The target is Transcriptional regulator HTH-type FeoC domain-containing protein, from Desulfotruncus arcticus.

Target sequence: MGGIRKHKENYIPLTGILSRSQKNLAQEAIVWLLSKRMHTLAGIAEHFGMPLEVVAGIVNEMEKRGRVCKEEQGFKLLR

Starting nanobody (VHH), numbered sequentially: EVQLVESGGGLVQPGGSLRLSCAASGVTLRFYSVGWFRQAPGKGREFVATHESPLYGGRTNYADSVKGRFTISRDNAGNSVYLQMNSLRAEDTAVYYCLFGTYGIGRDPSEYDYWGQGTQVTVSS

All structures and outcomes here are computed predictions, with nothing measured at the bench.

## Candidate 1: T28P

T28P, in CDR1, gives a large predicted gain. The threonine both packs against the target's helical W32 and hydrogen-bonds to it, while proline keeps only the packing. Contacts alone don't explain the improvement, but proline restricts the backbone and may hold the loop in a shape that suits the tryptophan. This becomes the incumbent.

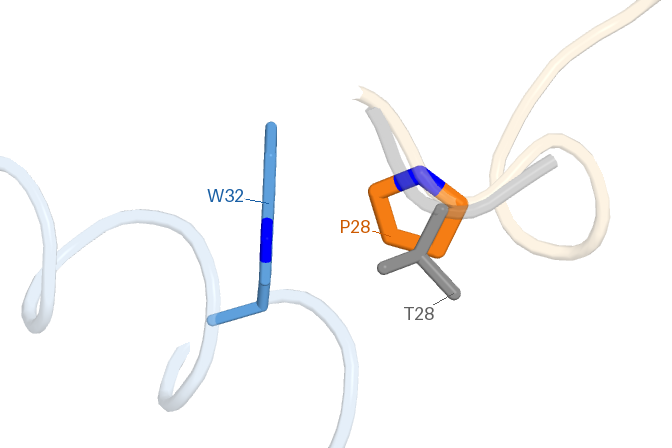
T28P beside target W32, with the old side chain gray, the new one orange and target residues blue. These views use one predicted model apiece and draw its polar contacts as dashes; the text counts only contacts that most of the models share.

## Candidate 2: P54A/G101I

With P54A/G101I, the modelled interaction gets stronger. In CDR2, alanine gives up proline's packing on target L25. In CDR3, a glycine that only grazes target I4 becomes an isoleucine resting on target Y11.

The pose shifts, bringing binder T50 onto Y11 and framework F37 onto target H7. Binder Y103 also trades its hydrogen bond to the backbone of target E46 for a backbone-to-backbone one with H47. Covering the aromatic Y11 plausibly helps, though neither mutation is tested alone. Both carry forward.

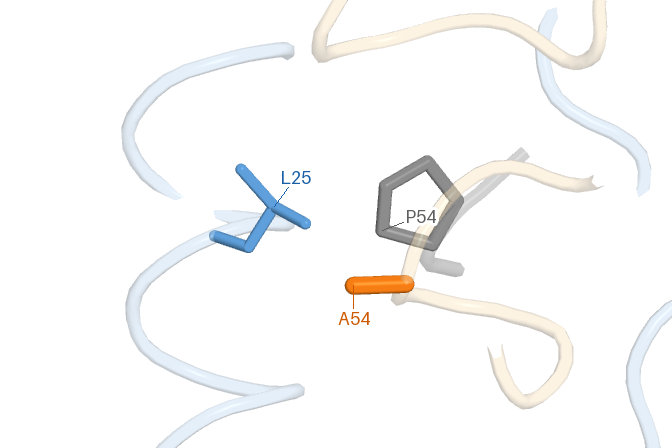
P54A next to target L25.

## Candidate 3: G104H

G104H leaves the prediction essentially unchanged. The CDR3 glycine hardly reaches target E46, whereas histidine packs on E46 and H47 and makes hydrogen bonds involving K8 and H47. The extra contacts bring no net benefit, perhaps because replacing a flexible glycine has its own cost. The incumbent stays.

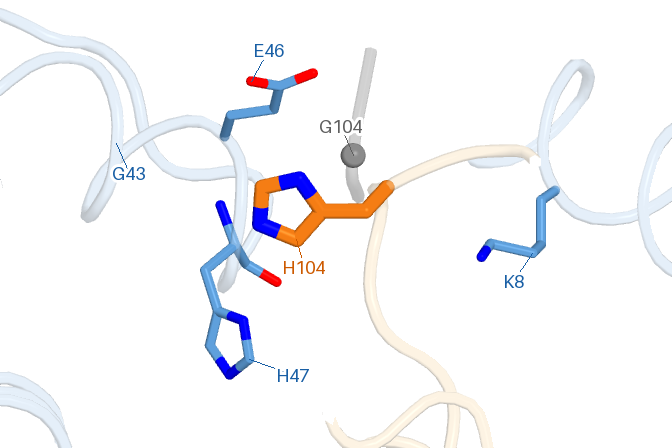
G104H with target K8, G43, E46 and H47.

## Candidate 4: G26W/Y103V

G26W/Y103V is predicted to bind more weakly. Tryptophan in CDR1 only brushes target W32, just as glycine does. Valine in CDR3 keeps the backbone bond to target H47 and the packing on F48 and G49, but loses tyrosine's reach to the Y11, I12 and P13 loop. Binder T50 also leaves Y11. Reduced loop coverage may contribute, but the mutations can't be separated, and neither is kept.

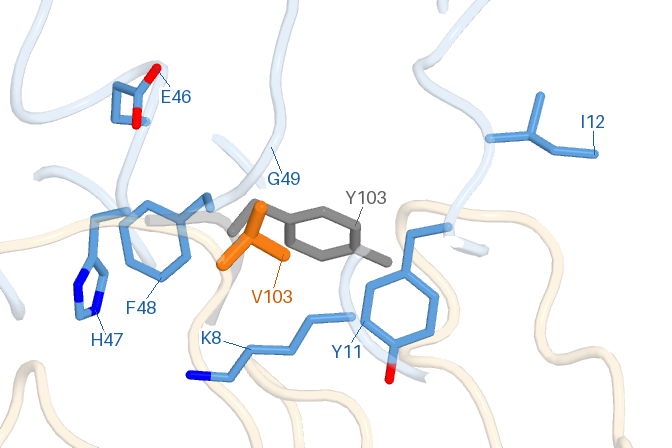
Y103V among target K8, Y11, I12, E46, H47, F48 and G49.

## Candidate 5: F31I

F31I comes out behind in the prediction. The CDR1 phenylalanine lies along a target helix, touching L25, E28, A29 and W32. Isoleucine holds the others but no longer reaches L25. Being hydrophobic is apparently not enough here: a broad ring seems to span these helical turns better than a short, branched chain. F31 stays.

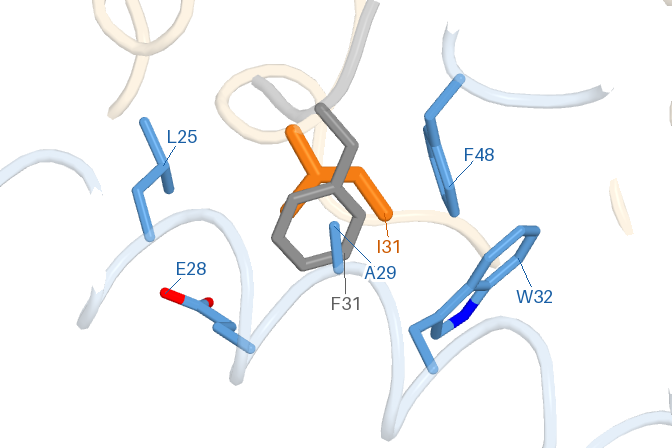
F31I with target L25, E28, A29, W32 and F48.

## Candidate 6: G106K/Y112S

G106K/Y112S makes no appreciable difference to the modelled interaction. Neither CDR3 position has a lasting contact with the target before or after, which probably explains why a new charge and a lost ring go unnoticed. The incumbent is unchanged.

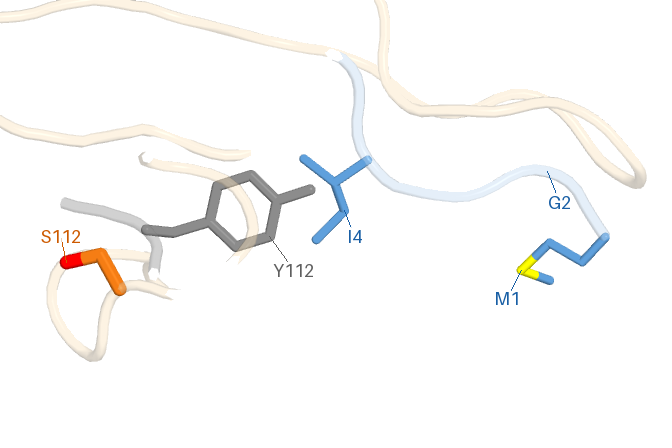
Y112S with target M1, G2 and I4.

## Candidate 7: L55H/Y103N/D113E

L55H/Y103N/D113E produces a large predicted loss, and the binder can no longer be placed reliably. In the incumbent, CDR2's L55 packs on the target helix at Q22, L25 and A26, Y103 bridges the Y11 loop and the F48 region, and D113 has no stable contact. Making both packing residues more polar could undermine the interface, but without a trustworthy structure that remains a guess. All are discarded.

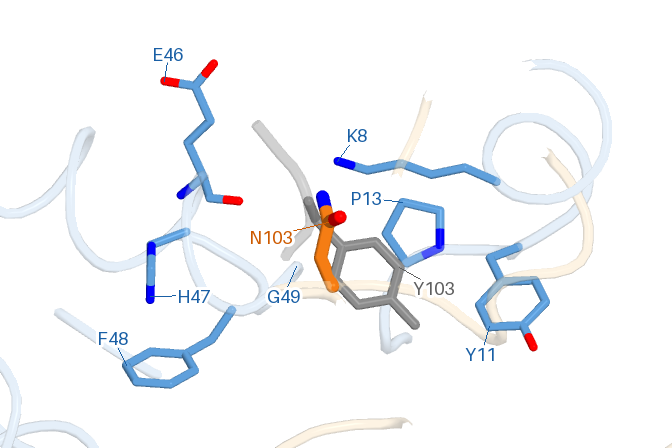
Y103N, laid onto the earlier design's pose, with target K8, Y11, P13, E46, H47, F48 and G49.

## Candidate 8: T50V/Y103R

T50V/Y103R comes out about level in the prediction. Valine in CDR2 loses threonine's contact with target Y11. Arginine gives up tyrosine's packing, rests on target E46 instead and preserves the backbone bond to H47. In the shifted pose, binder I101 leaves Y11 and binder Y56 moves onto it.

So the ring at 103 is not indispensable, at least alongside V50. A long side chain with an alternative contact may compensate. The incumbent holds.

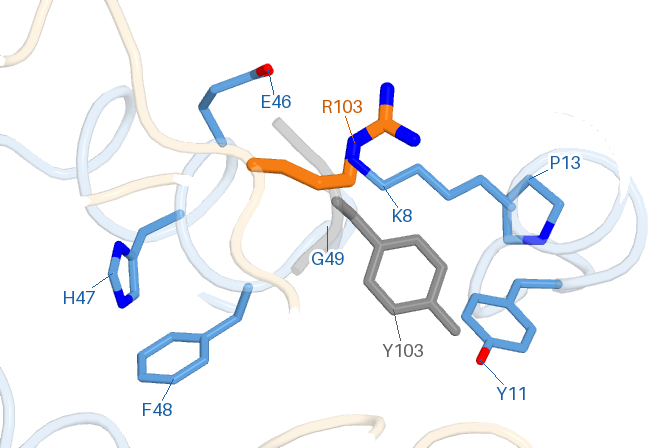
Y103R with target K8, Y11, P13, E46, H47, F48 and G49.

## Candidate 9: P28T/Y56F

P28T/Y56F is expected to be a much weaker binder. Threonine restores the hydrogen bond to target W32. Phenylalanine in CDR2 packs on target P13, L14 and G49 but, lacking a hydroxyl, loses the bond to the backbone of F48. The pose moves, and binder F37 and T50 lose their contacts.

Candidate 1 suggests that removing the proline could explain much of this, so the hydroxyl's value stays uncertain. P28 and Y56 remain.

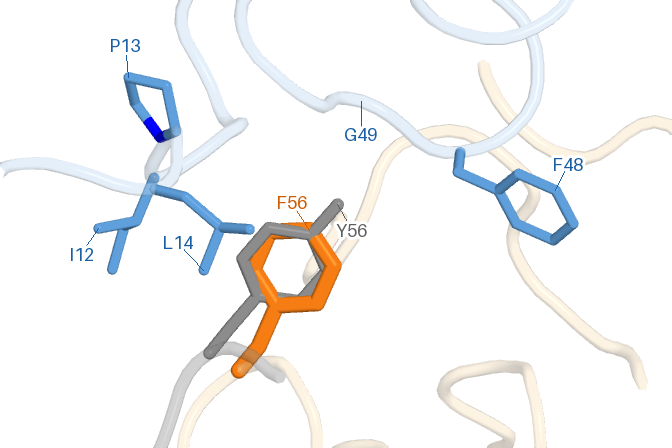
Y56F with target I12, P13, L14, F48 and G49.

## Candidate 10: V27Y

For V27Y, the modelled interaction gets weaker. Tyrosine retains valine's packing on target W32 and extends to H47. However, the pose shifts: binder Y32 comes off W32, and binder T50 and I101 both come off target Y11. The larger ring probably crowds a well-filled part of CDR1, so the valine stays.

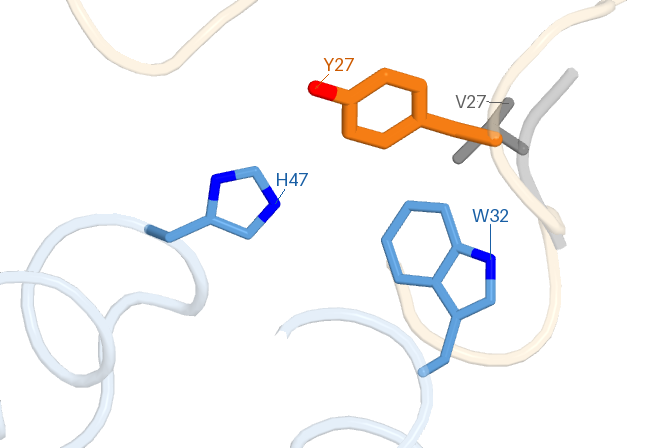
V27Y beside target W32 and H47.

## Candidate 11: R30I/F31Y/I101P

R30I/F31Y/I101P falls far behind in the prediction. Isoleucine at 30 swaps a salt bridge with target E28 for packing on L25. Tyrosine at 31 touches the same residues as phenylalanine, while proline at 101 loses target Y11. As the pose moves, binder F37, T50 and T102 also lose packing. The missing charge pair and the altered CDR3 are both plausible causes, though neither is isolated. Nothing carries forward.

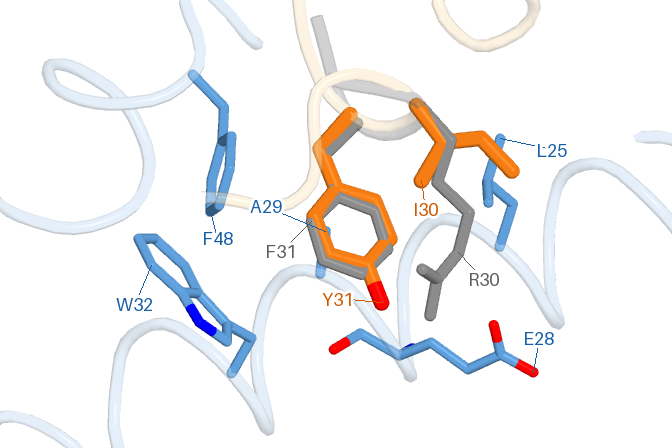
F31Y and R30I with target L25, E28, A29, W32 and F48.

## Candidate 12: S110R

S110R is neutral in the prediction. Neither serine nor arginine at this CDR3 position engages the target consistently, so the new charge seems to have no partner. The incumbent keeps its place.

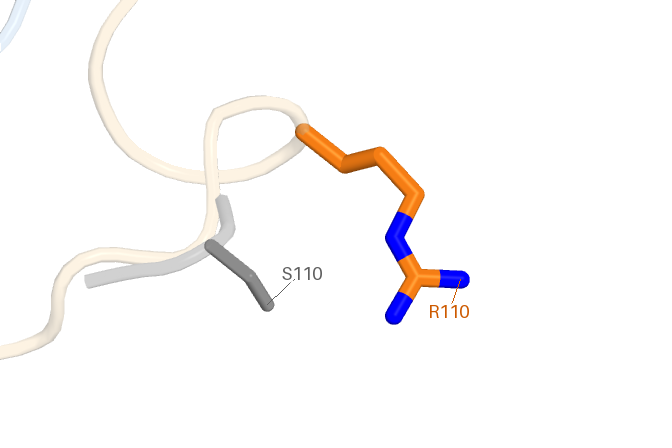
S110R, with the old binder laid onto the new pose and no target residue close enough to draw.

## Candidate 13: Y32G

Y32G is predicted to bind far more weakly. This CDR1 tyrosine packs against target W32, H47 and F48 and hydrogen-bonds to H47, and glycine does none of that. The pose shifts and binder Y103 loses its backbone bond to H47. New contacts from binder R30 and T102 don't make up for it. The tyrosine looks like an anchor in the target's aromatic cluster, and it is retained.

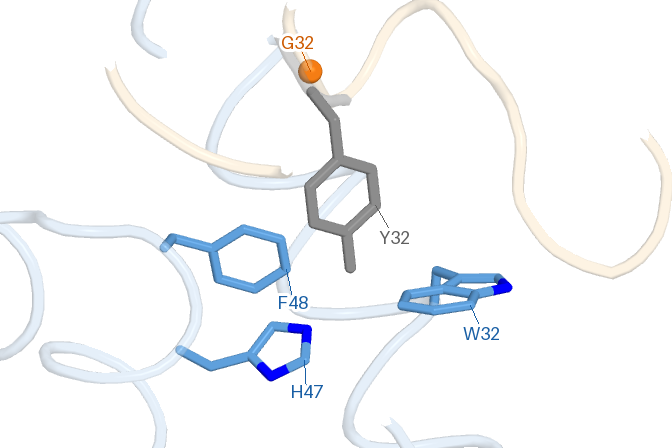
Y32G with target W32, H47 and F48.

## Candidate 14: T50L/I105N/Y112R

T50L/I105N/Y112R comes out ahead in the prediction. Leucine packs on target Y11 as threonine does, but offers more nonpolar surface. In CDR3, position 105 still only skims target E46, and 112 remains out of steady contact. Binder Y56 gains packing on target F48 and Y103 gains a hydrogen bond to the Y11 backbone, while binder L55 stops packing on Q22.

A better fit around Y11 is a reasonable reading, but the credit belongs to the set, which becomes the new incumbent.

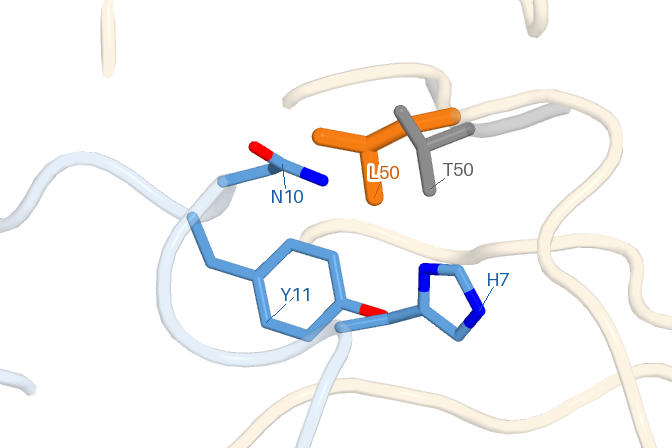
T50L with target H7, N10 and Y11.

## Candidate 15: T102N/P109T

With T102N/P109T, both in CDR3, the modelled interaction gets much weaker. Asparagine replaces threonine's packing on target H47 with hydrogen bonds to the backbone of E46 and G49. Position 109 goes from grazing target R37 to grazing I4. The pose changes, pulling binder L55 off target L25 and A26, and binder Y56 out of its packing on F48. The polar bonds seem a poor trade, though losing proline may also reshape the loop. Both are dropped.

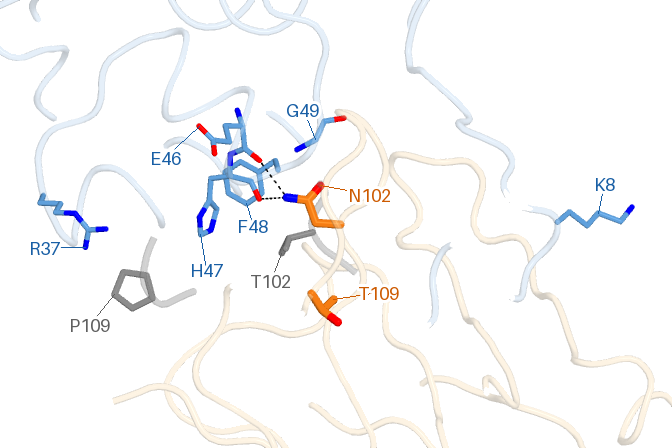
T102N and P109T with target K8, R37, E46, H47, F48 and G49.

## Candidate 16: G104K/D113R

G104K/D113R gives a predicted loss. The glycine lightly touches target E46 and H47, the aspartate M1 and I4, and neither positive replacement finds a stable partner. With the pose shifted, binder I101 leaves target Y11, Y103 loses a bond to the I12 backbone, and Y56 stops packing on F48. The cost appears indirect, and since histidine is tolerated at 104, removing glycine need not be the cause. The incumbent stands.

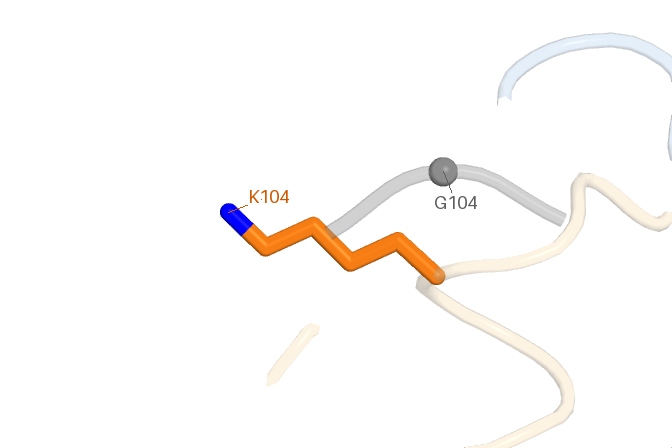
G104K, with the old binder laid onto the new pose and no target residue near enough to show.

## Candidate 17: G26N

G26N has no clear effect on predicted binding. Like glycine, asparagine makes only glancing contact with target W32. Binder Y103 loses its bond to the backbone of target Y11, apparently at little cost. The mutation is not adopted.

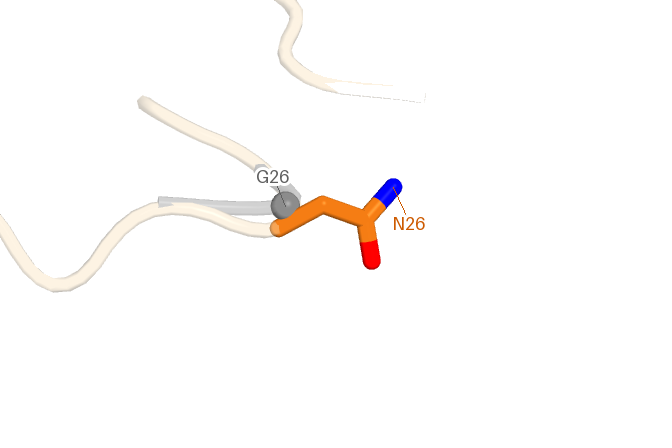
G26N, with no target residue close enough to draw.

## Candidate 18: G26A

With G26A, the modelled interaction stays about the same. Alanine is just as peripheral to target W32, and a new hydrogen bond from binder D108 to target H39 brings no evident gain. Position 26 seems to tolerate small replacements without profiting from them, so glycine stays.

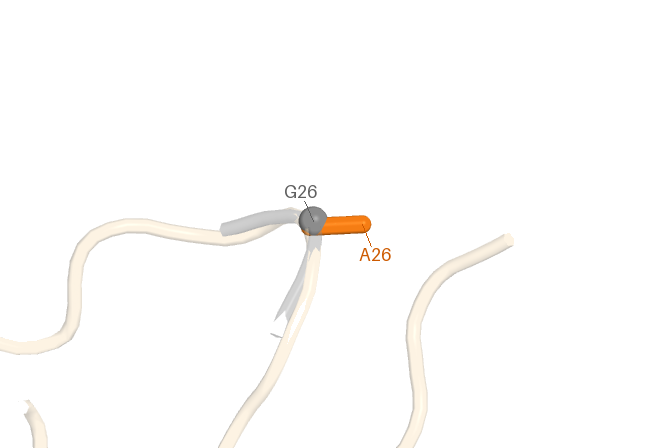
G26A, with no target residue within drawing range.

## Candidate 19: R59P

R59P is expected to be a weaker binder. The CDR2 arginine only brushes target I12, and proline makes no lasting contact. Elsewhere, binder Y56 loses its packing on target F48, and Y103 loses its bonds to the Y11 and I12 backbone, despite new contacts with G49 and K8 respectively. Proline may distort the backbone that supports these neighbours. R59 is kept.

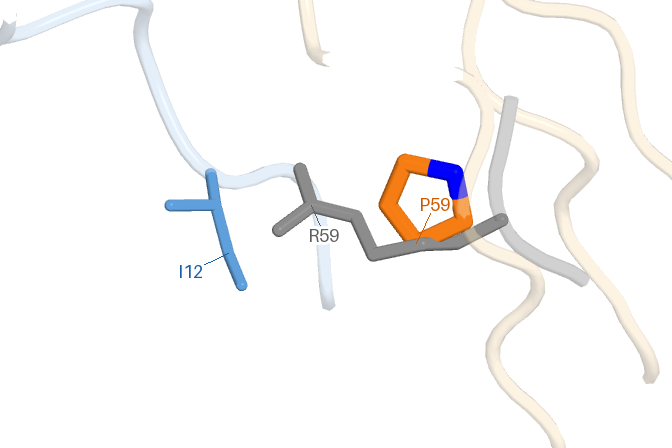
R59P near target I12.

## The resulting design

The best design overall is candidate 14, carrying T28P/T50L/P54A/G101I/I105N/Y112R. Its interface is modelled with confidence, and it is predicted to bind much more tightly than the starting nanobody.

Final sequence: EVQLVESGGGLVQPGGSLRLSCAASGVPLRFYSVGWFRQAPGKGREFVALHESALYGGRTNYADSVKGRFTISRDNAGNSVYLQMNSLRAEDTAVYYCLFITYGNGRDPSERDYWGQGTQVTVSS

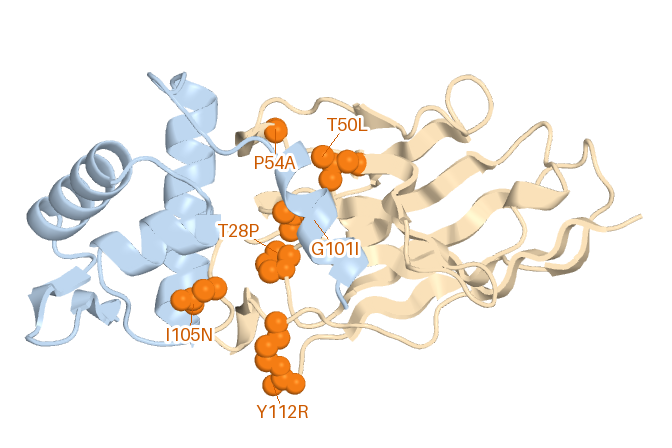
The whole final complex, with the target pale blue, the binder pale orange and side chains that differ from the start as orange spheres.

## What this target wants

The predictions favor a snug CDR1 around the target's W32: a compact valine at binder 27, proline at 28, a ring at 31 that reaches target L25, and tyrosine at 32 against target W32, H47 and F48. These have the firmest support, since each is tested by a single mutation.

Evidence elsewhere comes from combined mutations. The best model covers target Y11 with hydrophobic side chains at binder 50 and 101, helped by framework F37. Binder L55 packs on target L25 and A26, Y56 on L14 and F48, and T102 on H47, while R30 pairs with target E28. Binder Y103 links the Y11 loop to the H47 backbone, although arginine is tolerated there together with V50.

The predictions argue against bulk at binder 27, smaller side chains at 31 or 32, and proline at 59. More tentatively, they discourage trading established packing for polar groups. Positions 26, 106 and 110 show no benefit from the mutations tried, and an added contact is no reason to expect a gain, especially if it displaces existing ones.